Nanobody variants against a Roseateles plasmid stabilization protein

The site on this plasmid stabilization protein from Roseateles posed a mixed chemical problem. A strand, with backbone groups able to form hydrogen bonds, lay beside helices bearing both hydrophobic and charged side chains. A binder had to cover the greasy parts without leaving polar groups buried and unpaired.

Target sequence: MKVCLHVEAQSDLLSIRKYIAARNQRRASSFVRELLDKIEGLAQMGDSFPVIARYARSGLRRRIHGNYQIIYRVFEEENTVDVLYVLHTSRDNVAFLAAWE

Starting nanobody (VHH): EVQLVESGGGLVQPGGSLRLSCAASGFTIHDYAMSWVRQAPGKGLEWIGRIFAHGIPVYNPSLKSLVTISRDNSKNTLYLQMNSLRAEDTATYYCAKDKDLDTLSKNYVDEIDYWGQGTTVTVSS

Folding the sequences together gives this model.
């Protein structure tokens, strides 16, 4: 499958890098690269991670890495994976993701 | 010594398709984020999209349905496929190398290290 980032997910990655860089600039870069590796891996593993039950109608799935979750959707007929957000796992996302219900 | 050479521009009819190429030398394209940027006559720069070192693209939302960025690492070449072209897509199209492999700037052009010379696309009847 082909993987694409939405601009919101790119913005999320920037925010994560800035947050970590306040304490450790080298770790900020390495962690973002780890997230991008996990995102790229969805090309082979897009069906391997669970659909989020609350957002099952929209087909949202998540892959956990560290304290973050990669929120994505698989379009099987187009053979594509769209990465929509990268969110902290402790964040209450119900209101944020309400449009996907 | 870093060089980016765009090609494939020209005159195309509305509704047509065109593939632009960007041949890179002096560096390996899959080690960096690479961008396409365009400038219509008398207008400012408009970022089209970026492809990260991992091969993952991100697109300007207003252009996402019209463009595809790809690369061929064996030829050290970046591509821009454009479909359903309109008169407002008339512009000079630039290939660009970002400063880093994971450039995430919200100001999409501030992190550009090197620019190509540009190739001109004219969409006209």
């Amino acid at each position: 499958m082909k993987v694409c980032l939405h601009v919101e997910a790119q913005s999320d990655l920037l925010s994560i890098r800035k947050y970590i860089a306040a304490r450790n600039q080298r770790r900020a870069s390495s962690f973002v690269r780890e997230l991008l590796d996990k995102i790229e891996g969805l090309a082979q593993m897009g069906d391997s991670f669970p659909v989020i039950a609350r957002y099952a109608r929209s087909g949202l799935r998540r892959r956990i890495h560290g304290n973050y979750q990669i929120i994505y959707r698989v379009f099987e007929e187009e053979n594509t994976v769209d990465v929509l957000y990268v969110l902290h796992t402790s964040r209450d996302n119900v209101a944020f993701l309400a449009a996907w219900e | 010594e870093v060089q980016l050479v765009e090609s494939g521009g020209g005159l195309v009819q509305p509704g047509g398709s065109l593939r632009l190429s960007c041949a890179a030398s002096g560096f390996t394209i899959h080690d960096y984020a690479m961008s396409w940027v365009r400038q219509a006559p008398g207008k400012g720069l408009e970022w089209i999209g970026r492809i990260f070192a991992h091969g993952i693209p991100v697109y300007n939302p207003s252009l996402k349905s019209l463009v595809t960025i790809s690369r061929d690492n064996s030829k050290n070449t970046l591509y821009l496929q454009m479909n359903s072209l309109r008169a407002e897509d008339t512009a000079t199209y630039y290939c660009a190398k970002d400063k880093d492999l994971d450039t995430l700037s919200k100001n999409y052009v501030d992190e550009i290290d090197y620019w190509g010379q540009g190739t001109t696309v004219t969409v006209s009847s």

Binding was never measured, and every structure and effect described here came from a predictive model. Residues were numbered sequentially along each chain, not by an antibody scheme. All mutations were in the nanobody, and each mutant was compared with the parent sequence, meaning the best design up to that point.

The first mutant combined p.Pro57Thr in CDR2 with p.Tyr108Trp in CDR3 and ranked better. Pro57 had rested on target Cys4 and paired its backbone with target Leu5. Thr57 kept that pairing and added backbone and side-chain hydrogen bonds to the main chain of target Val3, plausibly because threonine has the amide hydrogen and hydroxyl that proline lacks. Position 108 went from grazing the target to having no stable contact. Neither mutation was tested alone, and both were carried forward.

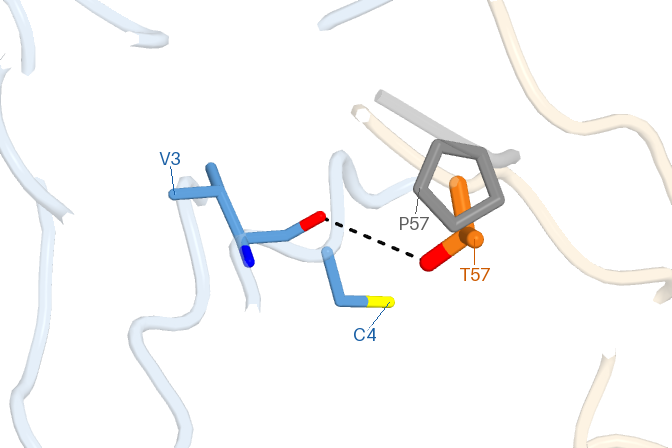
The p.Pro57Thr mutation beside target Val3 and Cys4, with the old side chain in gray, the new one in orange and target residues in blue. These views use one predicted model apiece and draw its polar contacts as dashes; the description keeps to bonds found in a majority of the models.

With p.His54Asp and p.Val58Thr, both in CDR2, predicted affinity fell sharply. His54 had lain against target Glu40, and Val58 against target Leu5, Val7 and Gln10. The mutant could not be placed reliably, so charge repulsion from the glutamate and a hydroxyl in a greasy spot were only possible explanations.

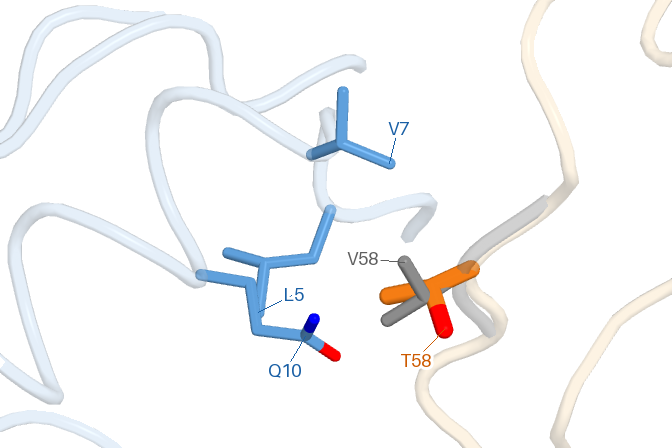
The p.Val58Thr mutation laid onto the parent's pose, with target Leu5, Val7 and Gln10.

The CDR2 pair p.His54Gly and p.Ile56Thr was predicted to be harmless but no improvement, and was not kept. Gly54 hardly reached target Glu40. Ile56 had contacted target Val3, Leu5, Ile39 and Glu40, whereas Thr56 packed only against the valine and hydrogen-bonded to the glutamate. Those bonds, and a new one from binder Lys64 to target His6, may have offset the lost packing.

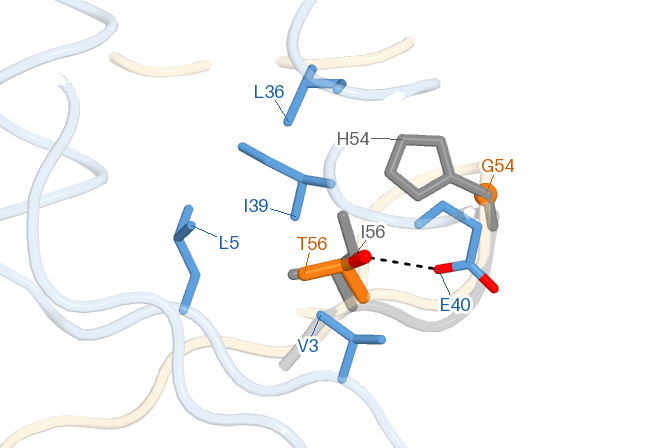
Mutations p.Ile56Thr and p.His54Gly with target Val3, Leu5, Leu36, Ile39 and Glu40.

A mutant carrying p.Phe52Thr in CDR2 and p.Asp102Met in CDR3 was expected to be a much weaker binder. Both original residues had touched target Leu36, and Phe52 had also covered target Leu5. Removing the ring may have exposed these leucines, but no dependable complex emerged and the two effects could not be separated.

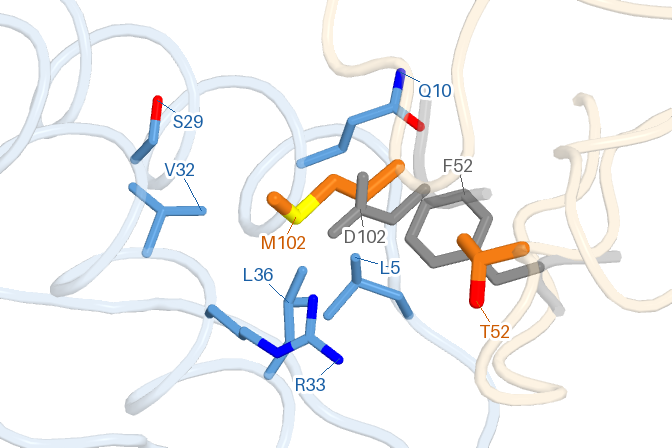
Mutations p.Asp102Met and p.Phe52Thr with target residues including Leu5, Arg33 and Leu36.

On its own, p.Asp31Ser in CDR1 was predicted to be helpful, and it joined the parent sequence. Neither residue made a lasting contact with the target, so the contacts did not explain the gain.

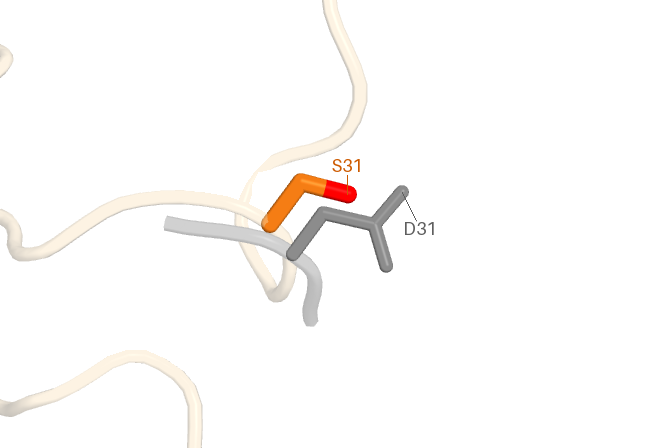
The p.Asp31Ser mutation, with no target residue near enough to draw.

Predicted affinity fell with p.Thr57Ile. Isoleucine preserved the backbone pairing with target Val3 and Leu5 but had no hydroxyl for the additional bond to Val3, a likely part of the cost. Binder Val58 also lost contact with target Val7 and Gln10, and that glutamine exchanged its hydrogen bond with binder Arg50 for one with the backbone of binder Leu104.

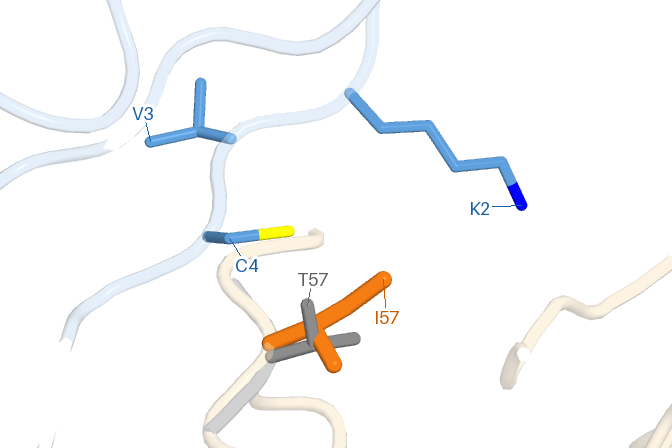
The p.Thr57Ile mutation next to target Lys2, Val3 and Cys4.

The reversion p.Thr57Pro, together with p.Leu104Phe in CDR3, ranked far worse. Proline gave up the hydrogen bonds to target Val3. Phe104 kept the leucine's contacts with target Leu13 and Leu14 and added Gln10 and Val32, yet binder Phe52 and Asp102 both came away from target Leu36. Shorter strand pairing, displacement by the larger ring, or both could have been responsible.

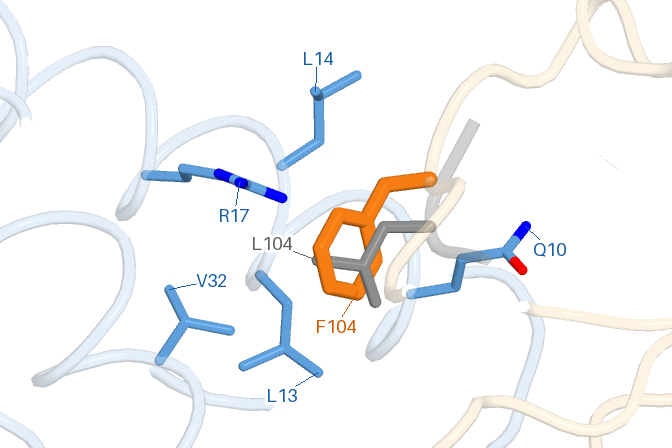
The p.Leu104Phe mutation among target Gln10, Leu13, Leu14, Arg17 and Val32.

Enlarging two CDR2 residues through p.Gly55Val and p.Val58Tyr was predicted to be very harmful. Gly55 had only skimmed target Val3, while Val55 met target Glu40. Tyr58 added target His6 to the contacts Val58 had made, and binder Arg50 lost its bond to target Gln10. The added contacts brought no net benefit, perhaps because the loop accommodated the bulk poorly.

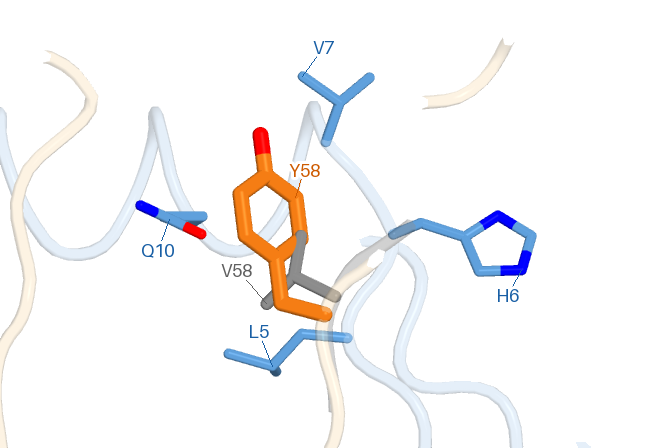
The p.Val58Tyr mutation with target Leu5, His6, Val7 and Gln10.

When p.Thr57Tyr was combined with p.Lys106Gln in CDR3, predicted affinity rose, and both entered the parent sequence. Tyr57 retained the backbone pairing and laid its ring against target Lys2 and Cys4. Position 106 traded its contacts with target Ser11 for a hydrogen bond to the backbone of target Val7. In the binder's framework, Lys64 bonded to target His6 and the Ile69 backbone to target Lys2, although binder Arg50 let go of target Gln10. Fuller coverage of the strand may have helped, but neither mutation could be credited alone.

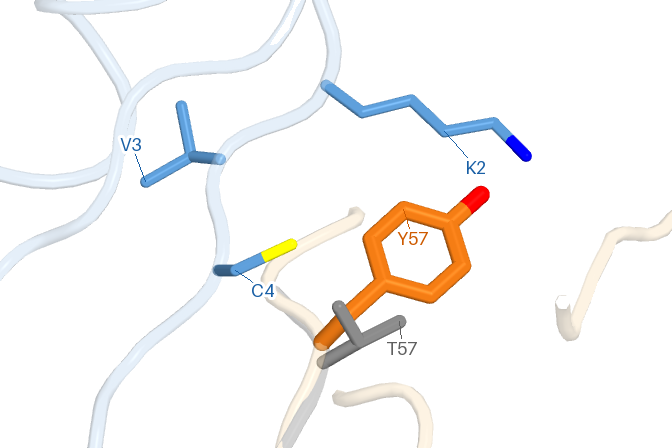
The p.Thr57Tyr mutation alongside target Lys2, Val3 and Cys4.

The mutant with p.Phe52Asn and p.Gly55Glu ranked much worse. Asn52 made no stable contact where the ring had covered target Leu5 and Leu36, and binder Asp102 also left the latter. Glu55, like the glycine, scarcely met target Val3. Lost hydrophobic packing was a reasonable explanation, though replacing the flexible glycine may also have mattered.

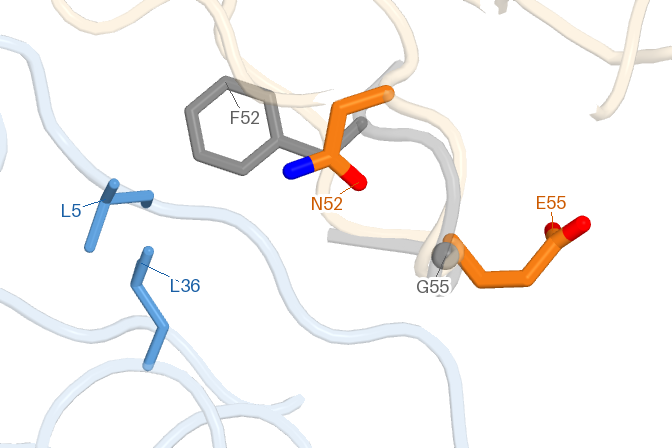
Mutations p.Phe52Asn and p.Gly55Glu with target Leu5 and Leu36.

Removing a hydroxyl through p.Tyr57Phe left predicted affinity about the same, and the parent sequence kept its tyrosine. Phenylalanine made the same backbone bonds and the same contacts with target Lys2 and Cys4, suggesting that the ring was sufficient.

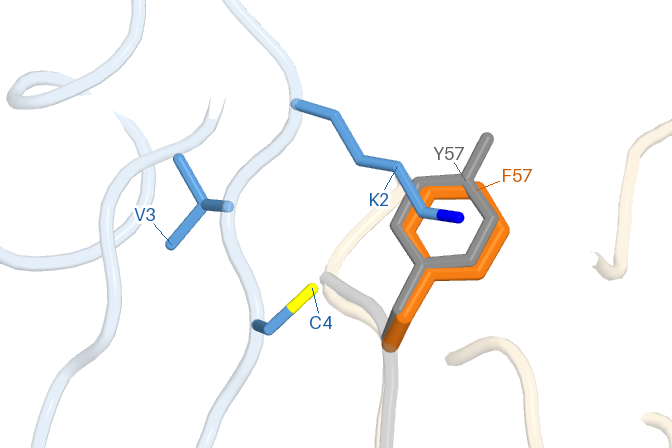
The p.Tyr57Phe mutation beside target Lys2, Val3 and Cys4.

The same substitution further along CDR2, p.Tyr59Phe, was predicted to be harmful. Tyr59 had only brushed target Cys4 and Val7. Phe59 settled onto the cysteine, but the hydrogen bond from binder Lys64 to target His6 disappeared. The hydroxyl may have supported that neighboring interaction indirectly.

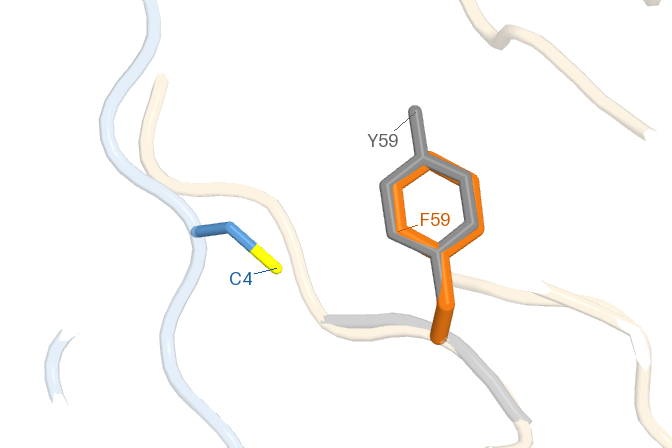
The p.Tyr59Phe mutation near target Cys4.

Combining p.Tyr57Phe with p.Tyr59Lys made predicted affinity fall steeply. Phe57 extended its contacts to target Val3 and Thr80, and Lys59 lay against target Cys4. However, binder Lys64 lost both its bond to target His6 and its salt bridge with target Asp82, and binder Phe52 left target Leu36. Since p.Tyr57Phe alone had been neutral, the new lysine was the likelier cause, possibly by unsettling Lys64 with another positive charge.

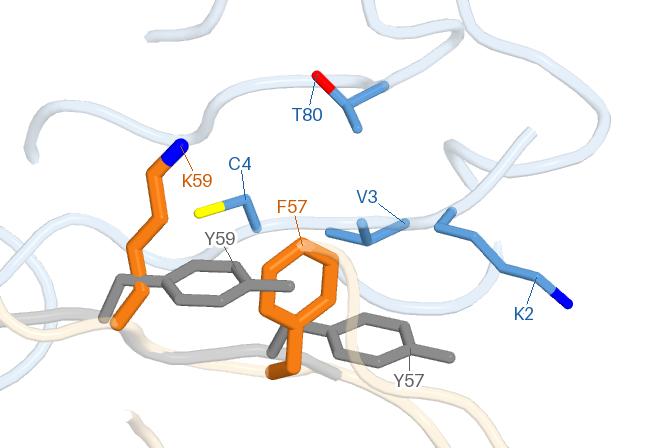
Mutations p.Tyr57Phe and p.Tyr59Lys with target Lys2, Val3, Cys4 and Thr80.

The single mutant p.Ile56Thr was expected to be a far weaker binder. Isoleucine had fitted against target Leu5, Ile39 and Glu40, which the smaller, polar threonine hardly reached, and the framework bonds to target His6 and Lys2 were lost. The same mutation had been tolerated beside p.His54Gly in an earlier parent sequence. There it had hydrogen-bonded to target Glu40, and the absence of that compensation here may explain the difference.

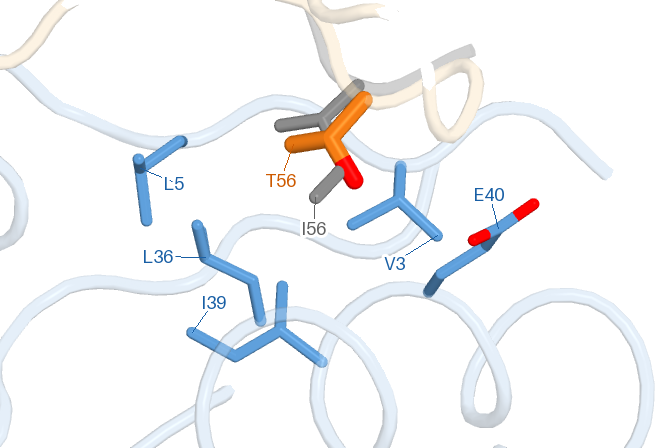
The p.Ile56Thr mutation among target Val3, Leu5, Leu36, Ile39 and Glu40.

Together, p.Ile56Phe and p.Gln106Leu were predicted to be strongly harmful. No trustworthy binding arrangement was obtained. The ring may have been too large for the isoleucine's place by target Leu5 and Ile39, and a leucine side chain could not reproduce the glutamine's bond to the backbone of target Val7.

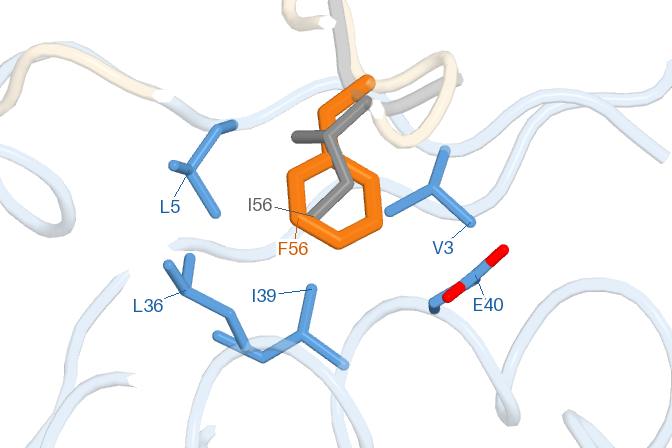
The p.Ile56Phe mutation with target Val3, Leu5, Leu36, Ile39 and Glu40.

The p.His54Asn mutant ranked about level with the parent sequence and was not adopted. Asparagine leaned on target Glu40 as histidine had, and binder Ile56 picked up a contact with target Leu36. The histidine ring appeared dispensable.

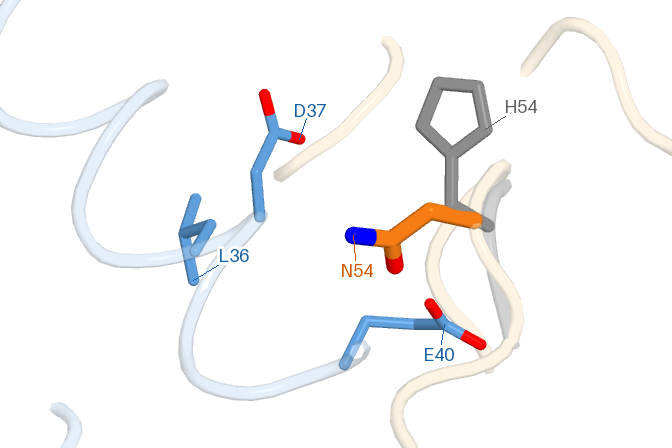
The p.His54Asn mutation near target Leu36, Asp37 and Glu40.

The best design overall was the mutant that introduced Tyr57 and Gln106. It differed from the start by p.Asp31Ser, p.Pro57Tyr, p.Lys106Gln and p.Tyr108Trp, ranked far better than the start, and had a confidently predicted interface.

Final sequence: EVQLVESGGGLVQPGGSLRLSCAASGFTIHSYAMSWVRQAPGKGLEWIGRIFAHGIYVYNPSLKSLVTISRDNSKNTLYLQMNSLRAEDTATYYCAKDKDLDTLSQNWVDEIDYWGQGTTVTVSS

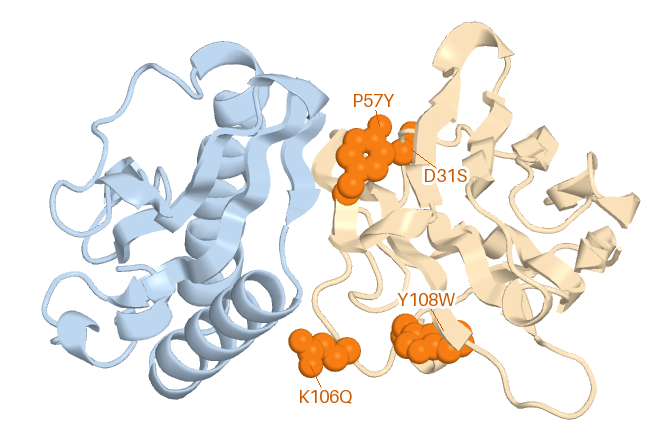
The whole final complex, with the target in pale blue, the binder in pale orange and side chains that differ from the start as orange spheres.

The predictions favored a binder whose CDR2 paired with the target strand at Val3 and Leu5. Binder position 57 did best with a free backbone amide and an aromatic ring, tyrosine or phenylalanine, over target Lys2 and Cys4. Around it, the hydrophobic binder residues Phe52, Ile56 and Val58 together covered target Leu5, Leu36 and Ile39. Tyrosine was preferred at binder position 59, with framework Lys64 reaching target His6 and Asp82. In CDR3, Asp102 and Leu104 lay against the target's helical leucines and Gln106 bonded to its backbone, though none was varied alone. Serine was favored over aspartate at binder position 31 for no visible reason, and position 54 accepted histidine or asparagine.

The predictions disfavored isoleucine at binder position 57, phenylalanine or lysine at 59, and threonine at 56 without compensating hydrogen bonds. On the less certain evidence of paired mutations, they also argued against proline at 57, small polar residues at 52, aspartate at 54, threonine at 58, and added bulk at 55, 56, 58 or 104.